# Side-chain swaps in an antibody Fv against a Pseudomonas tail fiber assembly protein

The target is a Pseudomonas tail fiber assembly protein: MEGFVITETSWAPYTESRGILDGETFVEEIPQWLIENLAKLDAERESRSLLSARMTVASDVIQPLQDDFDIEEISDENQAKLKAWKKYRSALGKTPERVGWPVTPDWPPLPEVGLA

The starting Fv, numbered sequentially along each chain: VH: QVQLVQSGAEVKKPGASVKVSCKASGYPPTARYAHWVRQAPGQGLEWMGTINAYNGNKNYAQKFQGRVSMTRDTSTSTVYMELSSLRYEDTAVYYCARRAFTVDEYGGGTSVTGLDYWGQGTLVTVSS VL: QSVLTQPASVSGSPGQSITISCTGTSSNVDLLLFVSWYQQHPGKAPKLMIYEDSNRPSGVSSRFSGSKSGNTASLTISGLQAEDEADYYCFSLLLSGPLVFGGGTKLTVL

A model of the two together, with the target as the first chain:
């Protein structure tokens, strides 16, 4: 018996040694609806991972600038940088609410750095 | 067992185009991104671009904008890379690579940059 | 566009640990989002060793570890063995958007 075992969110090749586990269905070919469902799940996971990575990088840039601001030791240049990165992080947090999520996320523009 | 099988070696003249194919077999057709990477003799790896094999969306390295075209055929699980206006410096091995897309990896999180399936490579030689 | 800089070569003796660095050209704009590392033996396709900065695929030895901070990533190989002699490449998505390979590092085991 050649084919696959599937669930609503997974597939694996059928082997006699593995058999058919609870919740699995044997199929000869992977159905299109499962391919589409897995593509949606993959897009959501990938876009969440990208968002988390971008948020972490933004927070790492912001934190030392915020500390300097809080103790009144921030330069004018770094205060502008702090504001730009906070705007960027705020827009990042709203990315899941914008059109295109999760397949083509609408990432906000990068903070301007050193541009005249 | 997932395999990426590329088309055979090609010899081209300057100014011509080449189209390299990459067919996925051993199932999973659900991997979304295919990447094209080249390596000139004695040189390092160079990322050329990516295509989403599911929806056809593309992202090309700036260096290749205007010369590269990536396409896919979902019915054959095949992606293509075409490079036009070939020059001598385009002589390289061209690889297709895809993210791992297995039940275990899919359930554990998908890497954006993790390319764990690579084709065997296609040598393209540009020579007069 | 930004280039990820790796040392051209590193060497070590069997049993030693070594670290290969991967650094963006500007610490202010070449911030690394995701890093993966590839091993390539002569005449072969690259093999994924580390993905998402520090994760190992199934079948990759725990002697390989990765880390990342800001514009710099590191691959550490402990307990060097002769078969570790290869070229190593970092590959990263930058905050600025491009995917890019580092220049590569030849590891020699003496």
């Amino acid at each position: 018996m050649e084919g696959f075992v599937i669930t609503e969110t997974s597939w694996a090749p059928y082997t006699e040694s593995r058999g058919i586990l609870d919740g699995e269905t044997f199929v000869e070919e992977i159905p299109q609806w499962l391919i589409e469902n897995l593509a949606k799940l993959d897009a959501e996971r990938e876009s969440r991972s990208l968002l988390s990575a971008r948020m972490t990088v933004a927070s790492d840039v912001i934190q030392p600038l915020q500390d300097d601001f809080d103790i009144e030791e921030i330069s004018d240049e770094n205060q502008a940088k702090l504001k730009a990165w906070k705007k960027y992080r705020s827009a990042l947090g709203k990315t899941p609410e914008r059109v295109g999520w999760p397949v083509t996320p609408d990432w906000p523009p990068l903070p301007e750095v050193g541009l005249a | 067992q997932v395999q990426l099988v590329q088309s055979g070696a090609e010899v081209k003249k300057p100014g011509a185009s080449v189209k390299v194919s990459c067919k996925a077999s051993g199932y999973p057709p659900t991997a979304r991104y295919a990447h094209w990477v080249r390596q000139a003799p004695g040189q390092g790896l160079e990322w050329m671009g990516t295509i989403n094999a599911y929806n056809g969306n593309k992202n090309y390295a700036q260096k290749f904008q205007g010369r590269v075209s990536m396409t896919r055929d979902t019915s054959t699980s095949t992606v293509y890379m075409e490079l036009s206006s070939l020059r001598y410096e385009d002589t390289a091995v061209y690889y297709c690579a895809r993210r791992a897309f297995t039940v275990d990896e899919y359930g554990g999180g998908t890497s954006v940059t993790g390319l764990d399936y690579w084709g065997q490579g296609t040598l393209v030689t540009v020579s007069s | 566009q930004s280039v990820l800089t790796q040392p051209a070569s590193v060497s070590g003796s069997p049993g030693q640990s070594i670290t290969i660095s991967c650094t963006g050209t500007s610490s202010n704009v070449d911030l690394l989002l995701f890093v993966s590392w590839y091993q390539q033996h002569p005449g072969k396709a690259p093999k994924l060793m580390i993905y998402e900065d520090s994760n190992r695929p199934s079948g990759v030895s725990s002697r390989f570890s990765g880390s990342k901070s800001g514009n710099t990533a590191s691959l550490t190989i402990s307990g060097l063995q002769a078969e570790d002699e290869a070229d190593y490449y970092c590959f990263s998505l930058l905050l600025s958007g491009p995917l890019v390979f580092g220049g590569g590092t030849k590891l020699t085991v003496l």

All structures and binding effects here come from computation rather than measurement.

1. This mutant combines VH Tyr54Arg, Arg99Lys and Phe101Tyr with VL Leu95Tyr. On the target, Tyr54 rests against Glu36 and Ala39, Arg99 forms salt bridges with Asp42 and Glu46, Phe101 grazes Asp42, and Leu95 meets Arg54, Trp85 and Leu110. The mutant ranks far worse than the starting baseline. No reliable binding arrangement emerges, so the cause cannot be traced.

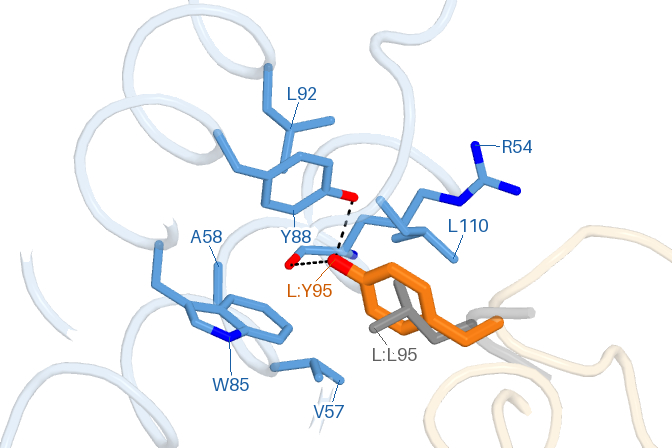
VL Leu95Tyr, old side chain gray and new orange, with target residues including Arg54, Trp85 and Leu110 in blue. Throughout, dashed lines are the polar contacts of just the one model drawn; the text follows the consensus of the predictions, so the two can differ.

2. VH Thr110Ser and VL Leu32Asp replace residues that only brush target Asp42 and Val57, respectively. The pair is predicted to be severely damaging. Ser110 meets target Arg45, Asp32 skims target Ala53 and Val57, and VL Leu95 loses target Trp85. A charge beside that nonpolar patch may be costly.

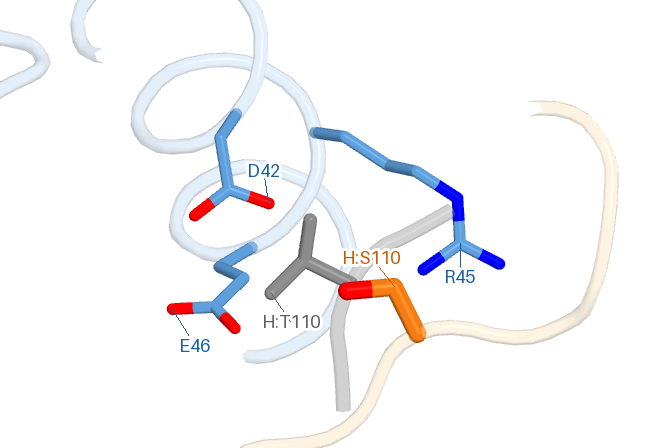
VH Thr110Ser with target Asp42, Arg45 and Glu46.

3. Next come VH Arg32Tyr and Tyr106Val with VL Leu33Ile and Ser96Arg. Arg32 pairs with target Asp42 and Glu46, and Leu33 covers target Ala53, Arg54 and Val57. Tyr106 lightly touches target Thr9 and Arg45, as Ser96 does target Leu110. This combination ranks worse. The binder shifts, Tyr32 and Val106 find no steady partner, and Ile33 loosens, although Arg96 leans on Leu110. The lost salt bridges are a likely cost.

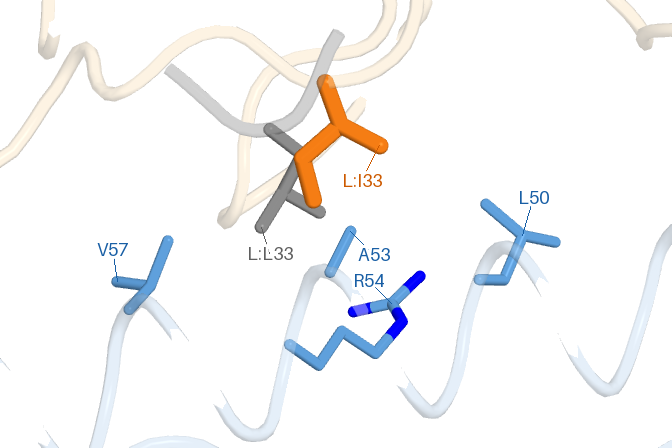
VL Leu33Ile with target Leu50, Ala53, Arg54 and Val57.

4. VH Asn55Asp accompanies VL Leu31Ala, Leu33Pro and Ser96Gly. Both leucines contact target Val57, while Asn55 and Ser96 graze target Val103 and Leu110, respectively. The prediction is heavily damaging, and the complex cannot be placed with confidence. Trimming the leucines removes nonpolar surface, and proline may distort their loop.

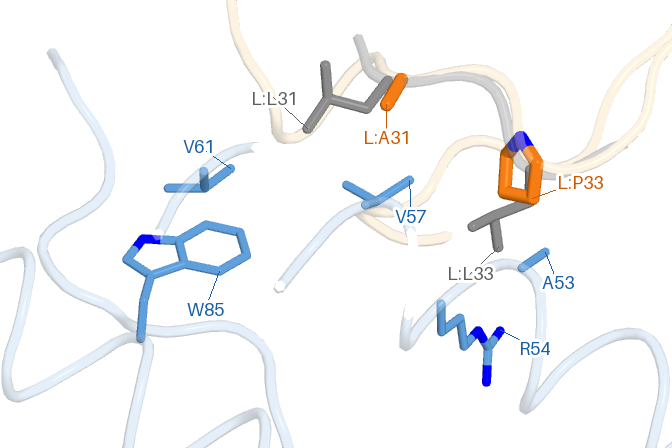
VL Leu33Pro and Leu31Ala with target Ala53, Arg54, Val57 and Val61.

5. VH Thr102Pro, Val103Met and Glu105Val alter CDR-H3 residues with no steady contacts, while VL Leu31Tyr replaces a partner of target Val57. The set is predicted to be advantageous and becomes the baseline. Tyr31 spans target Val57, Val61 and Leu115, Pro102 rests against target Asp42, and Met103 brushes target Trp11 and Leu38; Val105 stays free. Wider nonpolar coverage plausibly helps, but no single swap can be credited.

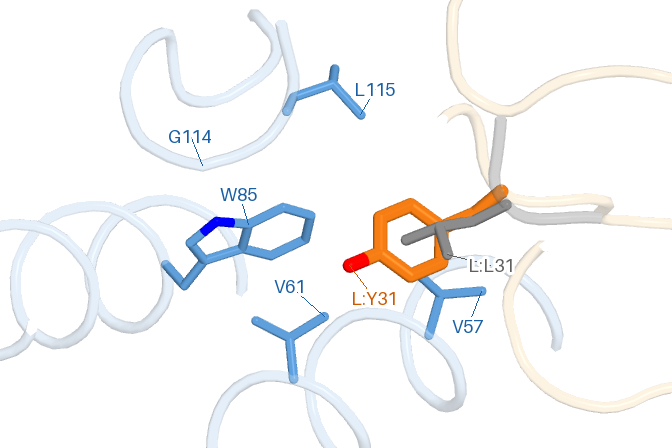
VL Leu31Tyr with target Val57, Val61, Trp85 and Leu115.

6. Here the swaps are VH Pro28Ala, Tyr33His, Phe101Val and Met103Gln. Pro28 and Met103 skim target Trp11, Tyr33 lies against target Glu46, and Phe101 has no steady partner in this baseline. They are predicted to be tolerated, leaving the baseline in place. Ala28 and His33 lose contact, but Val101 meets target Leu38 and Gln103 hydrogen-bonds to Trp11, backbone to backbone. Gains and losses may cancel.

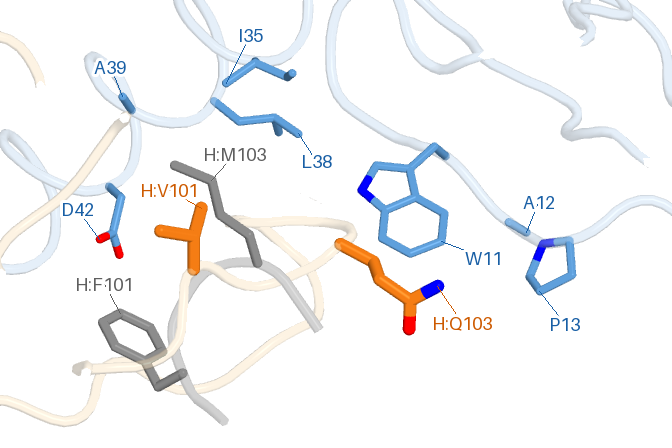
VH Met103Gln and Phe101Val with target Trp11, Ala12, Ile35 and Leu38.

7. VH Arg32His, Tyr54Ala and Gly109Arg join VL Phe34His. Arg32 and Tyr54 hold their original contacts, Gly109 has none, and Phe34 covers target Ser49, Leu50 and Ala53. The mutant ranks much worse. His32 hydrogen-bonds to target Asp42, His34 bonds to Ser49 but leaves Ala53, Ala54 loses contact, and Arg109 grazes target Arg45. Mostly neutral histidine is probably a poor substitute for arginine beside acidic residues.

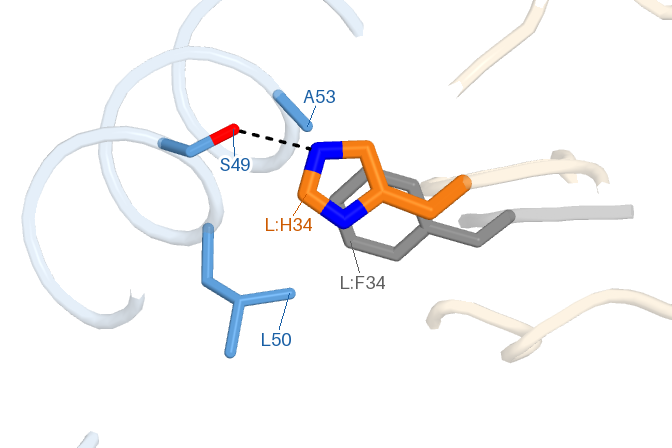
VL Phe34His with target Ser49, Leu50 and Ala53.

8. This mutant carries VH Thr30Trp and Phe101Glu with VL Val29Met and Leu33Gln. Thr30 brushes target Ile35, Phe101 is free, Val29 skims target Leu115, and Leu33 lies against target Ala53 and Arg54. Together the swaps are predicted to be damaging. Trp30 and Met29 settle against Ile35 and target Leu110, respectively, and Glu101 stays free. However, Gln33 keeps only Ala53, VL Tyr31 loses target Val61, and VL Leu95 loses target Trp85, suggesting a disturbed VL fit.

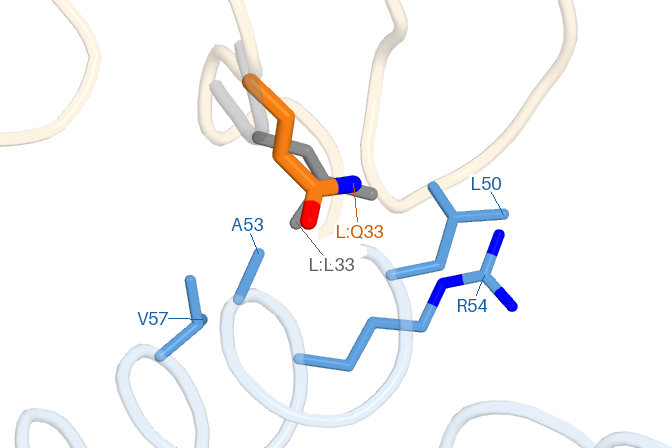
VL Leu33Gln with target Leu50, Ala53, Arg54 and Val57.

9. VH Arg32His returns, with VH Gly109Asn and VL Tyr31Arg and Leu95Asp. Arg32 supplies its salt bridges, Gly109 is free, Tyr31 spans target Val57, Val61 and Leu115, and Leu95 meets target Trp85 and Leu110. The result ranks far worse. The binder moves, His32 and Asn109 have no steady partner, Arg31 retains only Val57, and Asp95 merely grazes that valine and target Arg54. Both the charge pairing and the nonpolar fit appear to suffer.

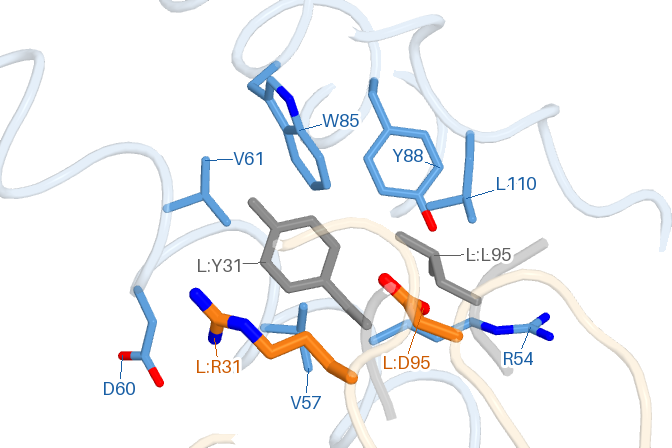
VL Leu95Asp and Tyr31Arg with target Arg54, Val57, Val61, Trp85 and Leu110.

10. VL Ser26Thr changes a residue with no steady contact, and VL Leu95Glu changes the partner of target Trp85 and Leu110. This pair ranks worse. Thr26 remains free, while Glu95 keeps Leu110 and hydrogen-bonds to target Tyr88 but leaves Trp85. That bond probably cannot repay the cost of moving a carboxylate out of water.

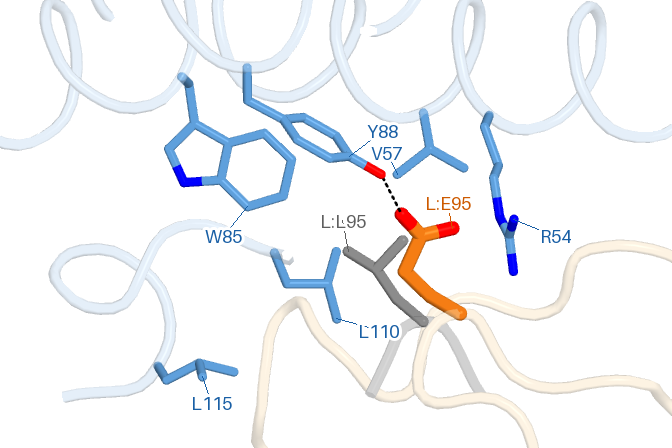
VL Leu95Glu with target Trp85, Tyr88 and Leu110.

11. VH Phe101Tyr, at an unengaged position, is paired with VL Leu33Asp, beside target Ala53 and Arg54. The swaps are predicted to be strongly damaging. Tyr101 gains target Leu38 and Ala39, hydrogen-bonding to the latter's backbone. Asp33, though, keeps only faint contacts, and VL Tyr31, Phe34 and Leu95 each lose a nonpolar partner. Aspartate likely fits poorly here, although a cost from Tyr101 cannot be excluded.

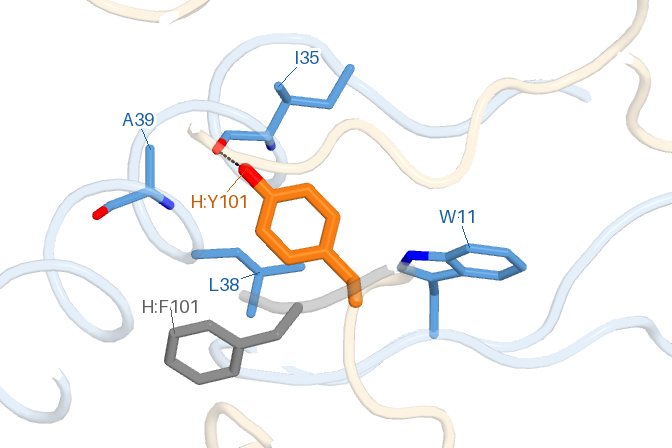
VH Phe101Tyr with target Trp11, Ile35, Leu38 and Ala39, the old binder overlaid on the new pose.

12. VH Tyr27Phe and VL Val29Trp replace light contacts with target Phe4 and Leu115, respectively. The mutant ranks level with the baseline and is not kept. Phe27 loses contact, while Trp29 lies along target Leu110, Pro111 and Val113 and hydrogen-bonds to the Pro111 backbone. There seems to be room for bulk here, but added contact need not improve predicted binding.

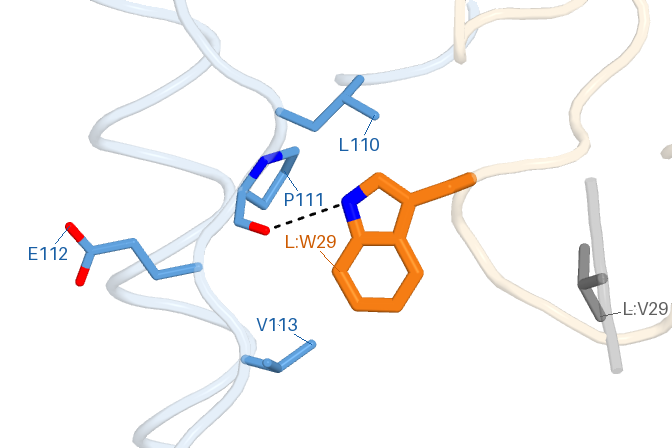
VL Val29Trp with target Leu110, Pro111 and Val113, the old binder overlaid on the new pose.

13. VH Tyr27Met revisits the position grazing target Phe4, and VL Leu33Phe the one against target Ala53 and Arg54. The prediction is damaging. Met27 has no steady partner, and Phe33 trades Arg54 for target Val57. VL Tyr31 loses target Val61, VL Phe34 loses Ala53, and VH Arg99 loses its salt bridge to target Glu46. Position 33 may need leucine's shape as well as its nonpolar character.

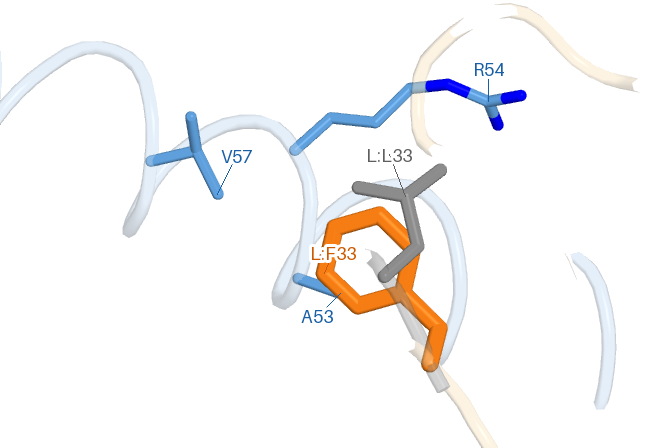
VL Leu33Phe with target Ala53, Arg54 and Val57.

14. VH Gly114Arg and VL Asn28Asp place charges at positions without steady contacts. This mutant ranks better and takes over as the baseline. Asp28 forms a salt bridge with target Lys81, while Arg114 stays unengaged. The new charge pair is the likelier explanation, though an indirect effect of Arg114 remains possible.

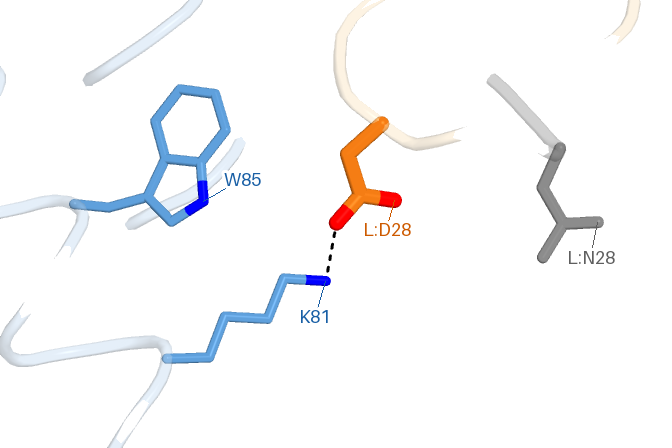
VL Asn28Asp with target Lys81 and Trp85, the old binder overlaid on the new pose.

15. VH Met103Phe comes with VL Leu33Ile. In this baseline, Met103 lies against target Trp11 and Ala12 and shares a backbone hydrogen bond with Trp11; Leu33 still meets target Ala53 and Arg54. The pair ranks worse. Both new residues make only glancing contacts, and VH positions 102 and 103 lose their backbone bonds to Trp11. The rigid ring may hold CDR-H3 off that strand, and isoleucine's branching may fit less snugly.

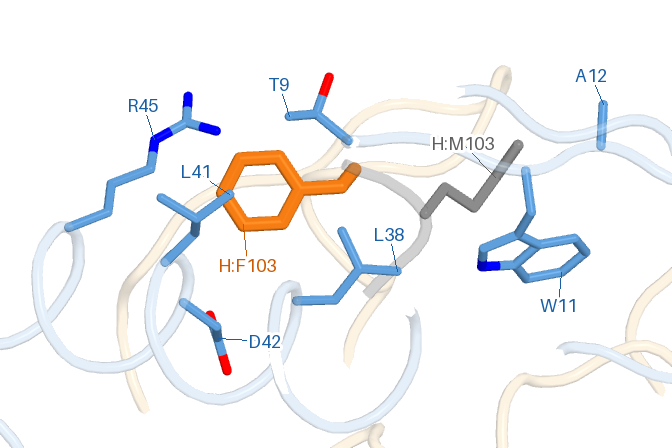
VH Met103Phe with target Thr9, Trp11, Ala12 and Leu38.

16. VL Leu32Met and Pro98Lys change residues with no steady target contact. Both together are predicted to be tolerated, and the baseline stands. Neither new side chain engages the target, which probably explains the lack of effect, although VL Asp28 gains contact with target Val61.

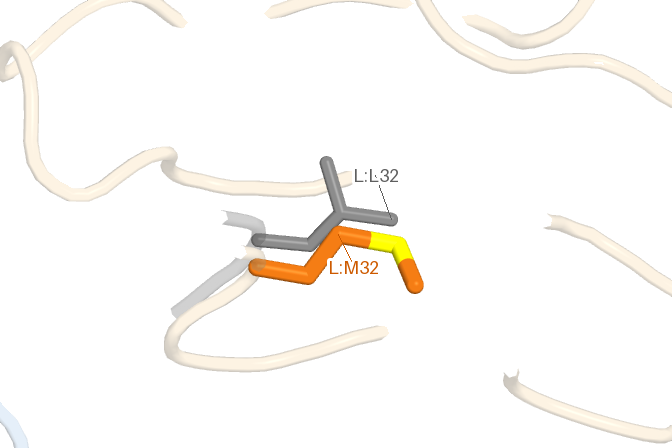
VL Leu32Met, with no target residue close enough to be drawn.

The best design is mutant 14, which ranks better than the start and has a confidently predicted interface. It carries VH Thr102Pro, Val103Met, Glu105Val and Gly114Arg with VL Asn28Asp and Leu31Tyr.

Its sequence is: VH: QVQLVQSGAEVKKPGASVKVSCKASGYPPTARYAHWVRQAPGQGLEWMGTINAYNGNKNYAQKFQGRVSMTRDTSTSTVYMELSSLRYEDTAVYYCARRAFPMDVYGGGTSVTRLDYWGQGTLVTVSS VL: QSVLTQPASVSGSPGQSITISCTGTSSDVDYLLFVSWYQQHPGKAPKLMIYEDSNRPSGVSSRFSGSKSGNTASLTISGLQAEDEADYYCFSLLLSGPLVFGGGTKLTVL

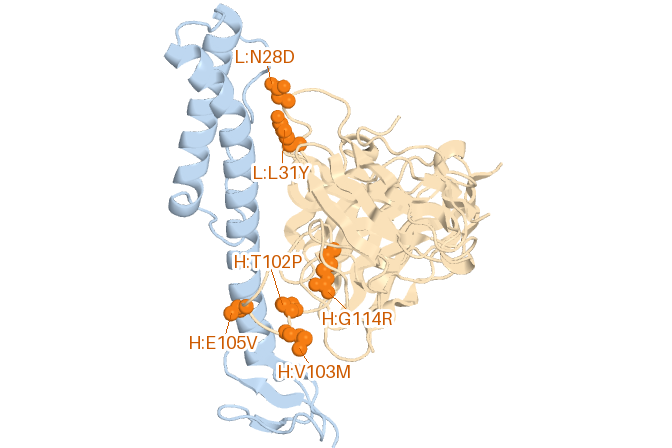
The final complex, target pale blue and binder pale orange, with side chains that differ from the start as orange spheres.

The predictions favor a binder that meets the target's acidic patch with positive charge: VH Arg32 pairs with Asp42 and Glu46, and VH Arg99 with Asp42. Further along the target, they favor nonpolar and aromatic side chains. VL Phe34 and Leu33 cover the stretch from Ser49 to Arg54, VL Tyr31 covers Val57 and Val61, and VL Leu95 meets Arg54, Trp85 and Leu110. An acid at VL 28 complements target Lys81.

In CDR-H3, the favored arrangement lets VH Pro102 and Met103 hydrogen-bond to target Trp11 through the backbone. At VH 103, flexible methionine or glutamine appears more suitable than phenylalanine.

The predictions argue against replacing VH Arg32, putting acids at VL 32, 33 or 95, or exchanging VL Leu33 even for another nonpolar residue. Because every mutant combines swaps, these preferences are inferred from patterns across mutants.